# Side-chain swaps in a minibinder against an Oscillatoriales lipoprotein

The site on this Oscillatoriales lipoprotein posed a mixed chemical problem: aromatic and aliphatic side chains lay among acidic and basic ones, many on loops. A binder had to cover the nonpolar surface while accommodating the neighbouring charges.

Target sequence: MLKKISLPALLLLLLVACRQPPYRTKDLGPAAPPPQLPDIQCQGQLPEALKEKTENYRLAQEADFVPSIREYDEQTERNFTCSIFTADFNNDGAREYALLLVDPKTSNFRFELLVNRGTGKFGTAVVKTFQPATKLEEGVVYTSMNFKPAGESGPAQREYFPLKAGTPERKSFEAQPAIELWRALDPTENGLPKNLEVSTLAYCSDIFYFVNGKLERTSVCD

Starting 86-residue minibinder: MIKETAKKAIEVLEKIANGEDVQKNDKKAIKLLKELLIAIQNKGIKVSEEDYKNLKLLGMKFKMEGPGAVTVEDIEAVIDFLRTLL

A model of the two together, with the target as the first chain:
Amino acid sequence: MLKKISLPALLLLLLVACRQPPYRTKDLGPAAPPPQLPDIQCQGQLPEALKEKTENYRLAQEADFVPSIREYDEQTERNFTCSIFTADFNNDGAREYALLLVDPKTSNFRFELLVNRGTGKFGTAVVKTFQPATKLEEGVVYTSMNFKPAGESGPAQREYFPLKAGTPERKSFEAQPAIELWRALDPTENGLPKNLEVSTLAYCSDIFYFVNGKLERTSVCD
Amino acid sequence: MIKETAKKAIEVLEKIANGEDVQKNDKKAIKLLKELLIAIQNKGIKVSEEDYKNLKLLGMKFKMEGPGAVTVEDIEAVIDFLRTLL
């Protein structure tokens, strides 16, 4: 989004080569081909190469997110309303896509994680469909994607994170970029709260990342 | 009831700001902030728009991102508000 000013300033301690301009490996010399950090992009249009994988779904738009999430992004310059992230999640030098989609007929949400197989072809590593919150017990009231950069703890900062500090599994998780698919649930709710604050709902997230080229999933619920 | 919840929330938030048992107090903070938001939302507790915004922001940071996204300034703004409820 546009208020990029604060984000780059906060991240200036890394190496760099940042993202503001289309880069700039020039400081490293033109011979260096490096995606050393995942390149996070929030895009409003589905790339043509991916349209076959998404069928009749469209990218979720800002209006598809509940006000609490939109207000949070506005106040903090976060990317919770971003419906498309790209990064080299599996460390093979090609970019994967994480997509949050909406079926225009049913309003169902669909999450896809697409692995780049080269030559313009993609494979589906994850597909997950869920309904908007309804009277159904499995309804998801609120959903969003959040990106965890490689080298950061992200959701592992939480007491109830299932991978324990100091274990090889936790270190592998922290070393990898990840997508957190965040969902707020109301396990006791039978009616739909239209203006309920997201922070008052129970939630679960599924976190997707790769270790040695293999997809891993960890879930965190509060 | 809101005074007791506010007092407990101040204690928990101060521990988090001081780095004491952050993971354990993270869960307590989420619960107490939820109770405060529900009480304000469902009842006639009068709060300024700024105080309500600060409380919501803090709750969302703990819930969506975890304690690492929470700054001392976020905590102090909410503690200042909570003290007016005592």
């Amino acid at each position: 989004m546009l208020k990029k000013i604060s984000l780059p300033a906060l991240l200036l301690l890394l190496l760099v080569a940042c993202r503001q301009p289309p880069y700039r490996t020039k400081d490293l010399g033109p011979a260096a081909p490096p995606p050393q950090l995942p390149d996070i992009q929030c895009q409003g249009q589905l790339p043509e190469a991916l349209k076959e994988k998404t069928e009749n779904y469209r990218l979720a738009q800002e209006a598809d997110f509940v006000p609490s999430i939109r207000e949070y992004d506005e106040q903090t310059e976060r990317n919770f309303t971003c419906s498309i992230f790209t990064a080299d999640f599996n460390n093979d030098g090609a970019r994967e896509y994480a997509l949050l989609l909406v079926d225009p007929k049913t309003s169902n949400f669909r999450f896809e994680l697409l692995v780049n197989r080269g030559t313009g072809k993609f494979g589906t590593a994850v597909v997950k469909t869920f309904q908007p919150a309804t009277k159904l017990e499995e309804g998801v009231v609120y959903t969003s994607m959040n990106f965890k950069p490689a080298g950061e703890s992200g959701p592992a900062q939480r007491e109830y994170f299932p991978l324990k500090a100091g274990t090889p599994e936790r270190k592998s998780f922290e070393a990898q970029p990840a997508i957190e698919l965040w969902r707020a649930l109301d396990p006791t709710e039978n009616g739909l709260p239209k203006n309920l604050e997201v922070s008052t709902l129970a939630y679960c997230s599924d976190i997707f990342y790769f270790v040695n080229g293999k997809l891993e999933r960890t879930s965190v619920c509060d | 009831m809101i005074k007791e919840t506010a007092k407990k929330a101040i204690e928990v938030l101060e521990k988090i700001a001081n780095g004491e048992d952050v993971q354990k107090n993270d869960k307590k903070a989420i619960k107490l902030l939820k109770e405060l938001l529900i009480a304000i939302q469902n009842k006639g507790i009068k709060v300024s728009e700024e105080d309500y915004k600060n409380l919501k922001l803090l709750g969302m940071k703990f819930k969506m991102e975890g304690p690492g996204a929470v700054t001392v300034e976020d905590i102090e703004a909410v503690i200042d508000f909570l003290r007016t409820l005592l």

All structures and effects on binding came from prediction and are best read as informed guesses, since nothing was measured. Each variant carried one swap in the binder and was compared with the working design, the best up to that point.

## The ends of helices 2 and 3

With F to L at position 62, the variant was expected to be a weaker binder and was set aside. Both side chains only grazed target R158, so direct contacts did not explain the result. The binder shifted on the target, suggesting that the ring helped hold helix 3 in place.

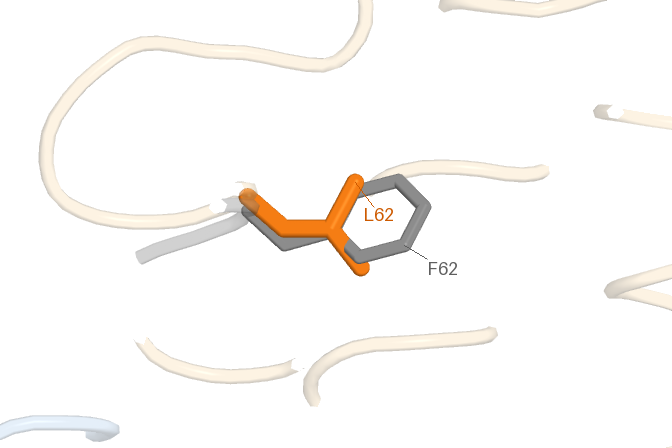
F to L at position 62, with the old side chain gray and the new one orange; target residues, blue in other close-ups, are too distant to be drawn. These views use one predicted model apiece and draw its polar contacts as dashes; the description keeps to bonds found in a majority of the models.

K to M at position 63 gave what was expected to be a stronger binder, which became the working design. The lysine had bonded to target D222 and the backbone of target L201, roles that binder K34 took over. Methionine still lay against target S199 and Y203 and added a backbone hydrogen bond to W182. A nonpolar chain probably suited these aromatic surroundings.

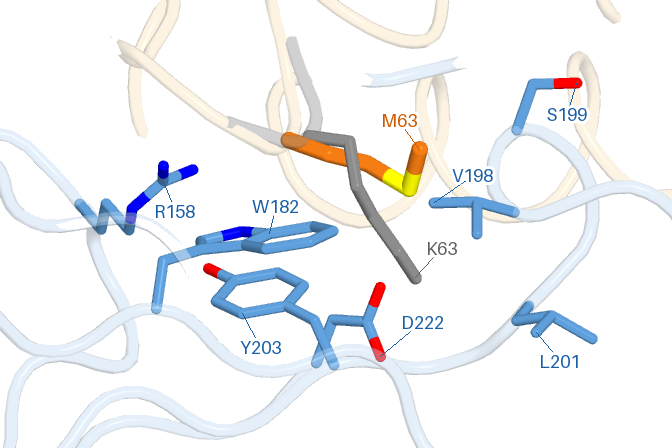
K to M at position 63, with target R158, W182, S199, L201, Y203 and D222.

Swapping N to Y at position 42 was also expected to make a stronger binder, and was carried forward. Asparagine had made no lasting target contact, whereas tyrosine reached from helix 2 to target P193 and L196. Its ring plausibly extended the interface over this nonpolar loop patch.

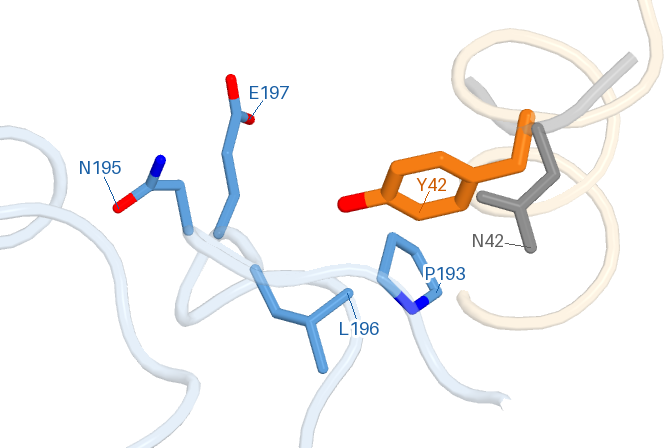
N to Y at position 42, with target P193, N195, L196 and E197.

## Helix 3 and the adjoining loop

After L to F at position 57, a much weaker binder was expected, and leucine stayed. Leucine had rested on target Y72, while phenylalanine also touched E71 and Q75. The pose moved, however, and binder M64 left target I69. The ring may have been too bulky to fit between the helices without displacing them.

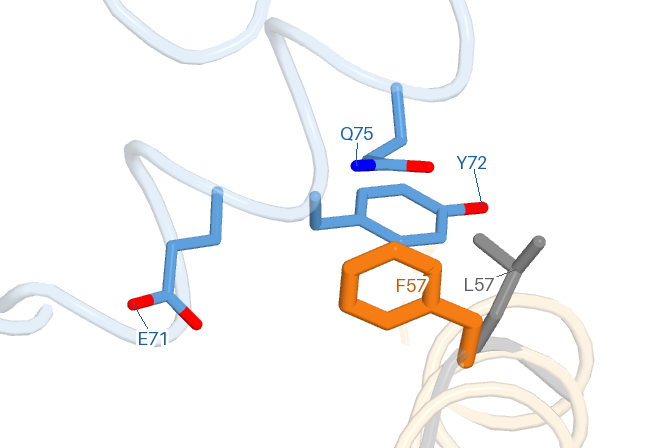
L to F at position 57, with the old binder laid onto the new pose, near target E71, Y72 and Q75.

The variant with G to D at position 68 was expected to be about as strong a binder as the working design, which stood unchanged. Aspartate preserved the loop's backbone hydrogen bond to target Q157 and also leaned against that residue, with no evident benefit.

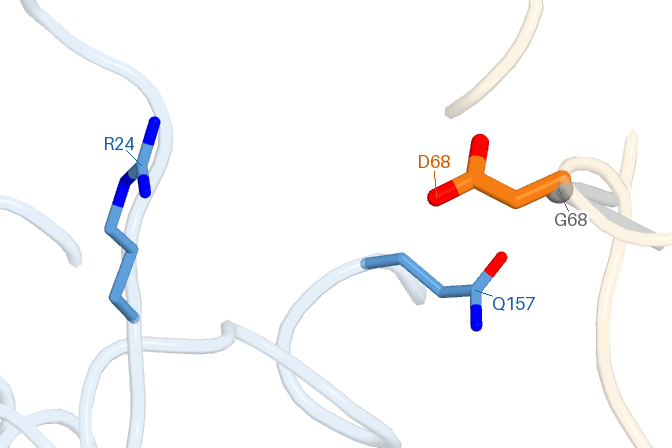
G to D at position 68, with target R24 and Q157.

A far weaker binder was expected from M to A at position 60, and the swap was dropped. Methionine had spanned target S68, Y72, V198 and S199, linking a helix and a loop region. Alanine reached only Y72 and the binder shifted, consistent with a gap opening in the middle of the interface.

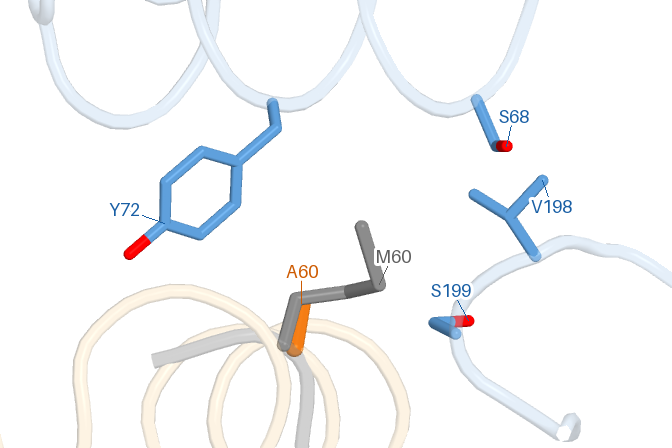
M to A at position 60, with target S68, Y72, V198 and S199.

F to N at position 62 was expected to yield a much weaker binder and was not kept. The backbone hydrogen bond that F62 now made to target R158 disappeared, the pose changed, and binder Q23 lost target Q157 and E159. As with leucine, the ring's contribution seemed to be structural support.

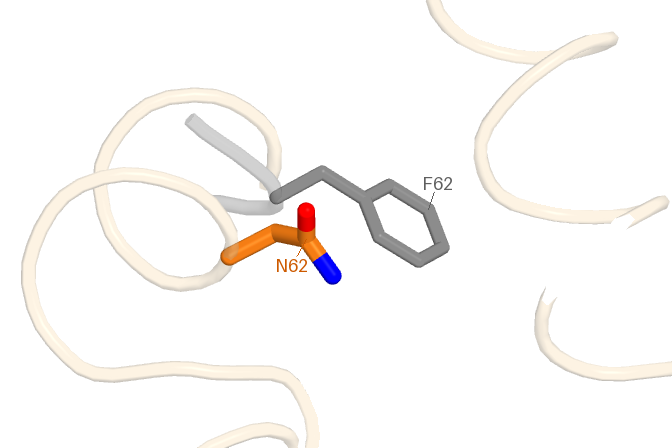
F to N at position 62, with no target residue near enough to be drawn.

With P to N at position 67, the expectation was a far weaker binder, so proline remained. It had sat against target Q157, which asparagine scarcely reached. Binder Q23 also lost Q157, and binder D26 its salt bridge to target R158. Proline's rigidity may have kept this loop shaped for the target.

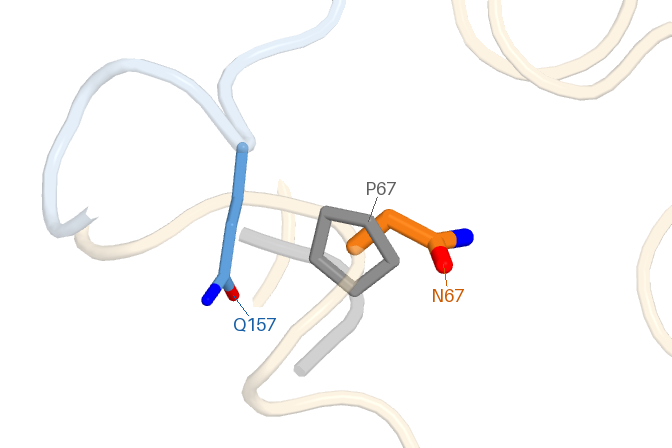
P to N at position 67, with target Q157.

M to R at position 60 was expected to produce a weaker binder and was discarded. Arginine formed salt bridges with target E71 and E197 and a hydrogen bond with Q75, but gave up methionine's packing on V198 and S199. Its length may explain why it cost less than alanine, yet the polar bonds apparently could not replace that packing.

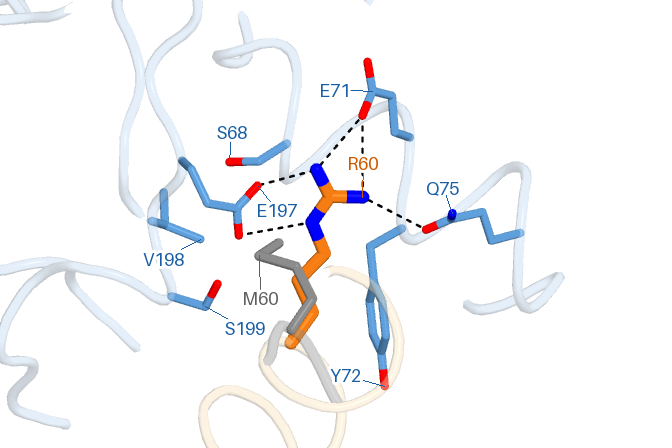
M to R at position 60, with target S68, E71, Y72, Q75, E197, V198 and S199.

Reversing a charge, E to R at position 65, gave a variant expected to be a much weaker binder, and glutamate was retained. It had paired with target R78 and hydrogen-bonded to Y72. Arginine lost both, reaching target N146 and the N79 backbone in a shifted pose. Repulsion from R78 was a likely cause.

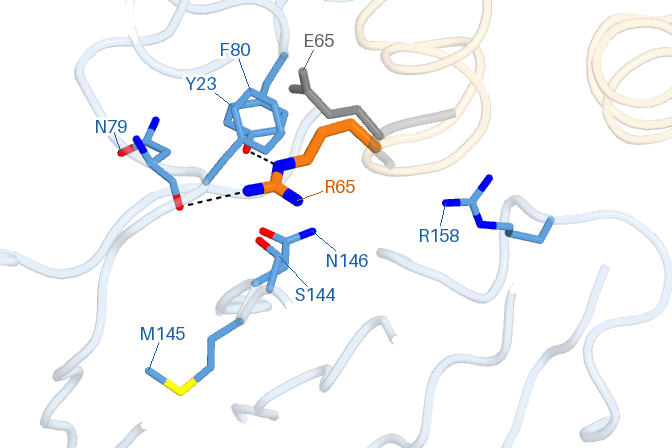
E to R at position 65, with target N79, F80, S144, N146 and R158.

The swap of M to Q at position 63 was expected to leave a far weaker binder and was rejected. Glutamine still touched target W182 but lost the backbone hydrogen bond to it and the packing on S199, while binder M60 lost target V198. Methionine's earlier advantage therefore probably reflected its nonpolar character, beyond simply removing lysine's charge.

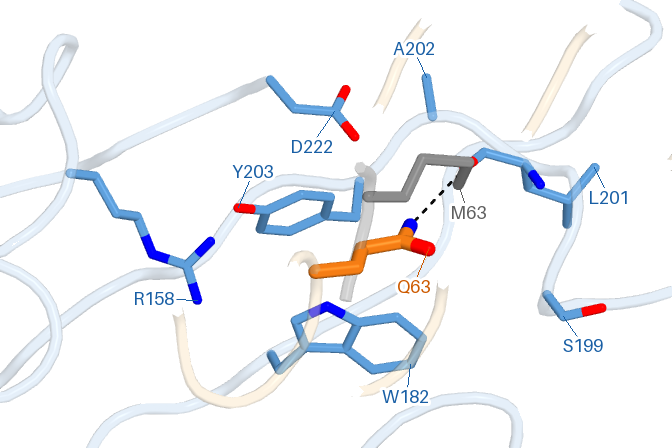
M to Q at position 63, with target R158, W182, S199, Y203 and D222.

## The face of helix 2

For K to L at position 34, a much weaker binder was expected, and the working design kept lysine. Leucine still touched target T200 but could form neither the salt bridge to D222 nor the hydrogen bond to the L201 backbone. These bonds seemed to anchor helix 2.

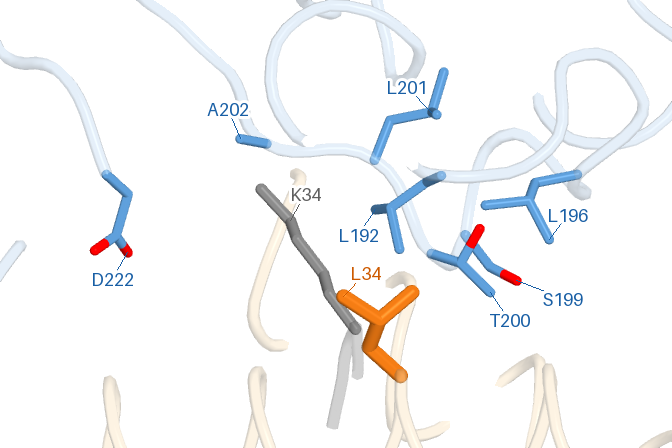
K to L at position 34, with target T200, L201 and D222.

Q to K at position 41 was expected to give a stronger binder, and this variant became the working design. Glutamine had hydrogen-bonded to target E197; lysine lay against the same residue and formed a salt bridge. Binder K56 also gained a hydrogen bond to target S68. Added positive charge probably complemented this acidic part of the site.

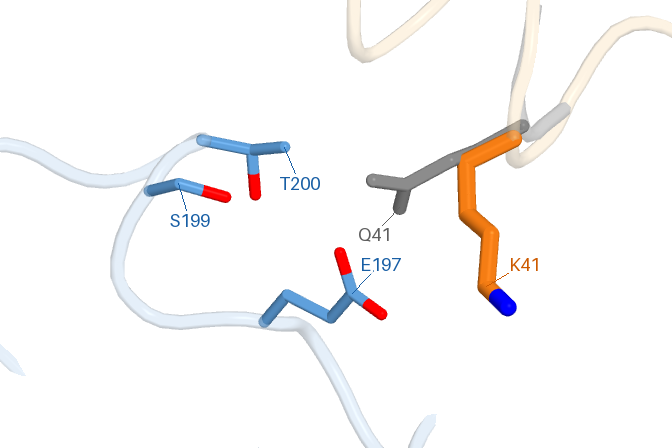
Q to K at position 41, with target E197, S199 and T200.

With K to I at position 34, the variant was expected to be a far weaker binder and was not adopted. The bonds to target D222 and L201 vanished, and isoleucine met target V140 and V198 in an altered pose that separated binder K41 from target E197. As with leucine, nonpolar contact apparently could not substitute for the charged amine.

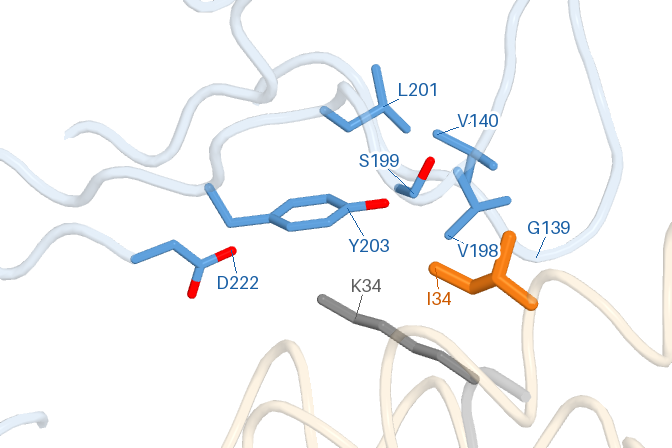
K to I at position 34, with target V140, V198, L201 and D222.

Y to P at position 42 led to an expected weaker binder, so tyrosine stayed. By then it covered target P193, L196 and T200 and hydrogen-bonded to the E197 backbone. Proline, like the original asparagine, made no persistent contact, presumably for lack of reach.

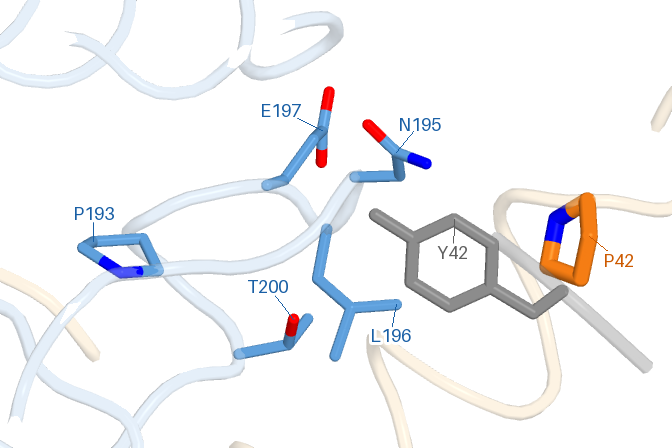
Y to P at position 42, with target P193, L196, E197 and T200.

## The interface as a whole

The best design combined K to M at position 63, N to Y at position 42 and Q to K at position 41. It was expected to be a much stronger binder than the starting design, and its interface was predicted with confidence.

Final sequence: MIKETAKKAIEVLEKIANGEDVQKNDKKAIKLLKELLIAIKYKGIKVSEEDYKNLKLLGMKFMMEGPGAVTVEDIEAVIDFLRTLL

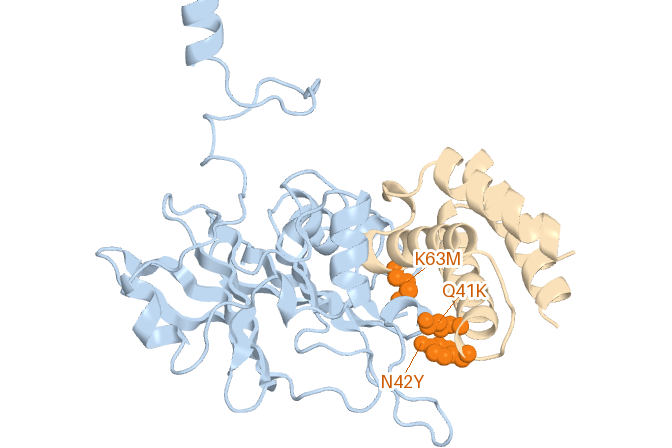
The final complex, with the target pale blue, the binder pale orange and side chains that differ from the start as orange spheres.

The predictions favored a nonpolar centre on binder helix 3: methionine at 60 across target Y72 and V198, methionine at 63 against target W182 and Y203, and leucine rather than a bulkier ring at 57. Around it they favored matched charges, with binder K34 facing target D222, binder K41 facing target E197 and binder E65 facing target R78. Tyrosine at binder position 42 covered target P193 and L196, while binder F62 and P67 appeared to support the geometry near target Q157 and R158.

The predictions argued against small or polar replacements in the centre, aliphatic side chains at position 34 and positive charge at position 65. Extra contacts were not enough when they came at the cost of central packing or an established salt bridge.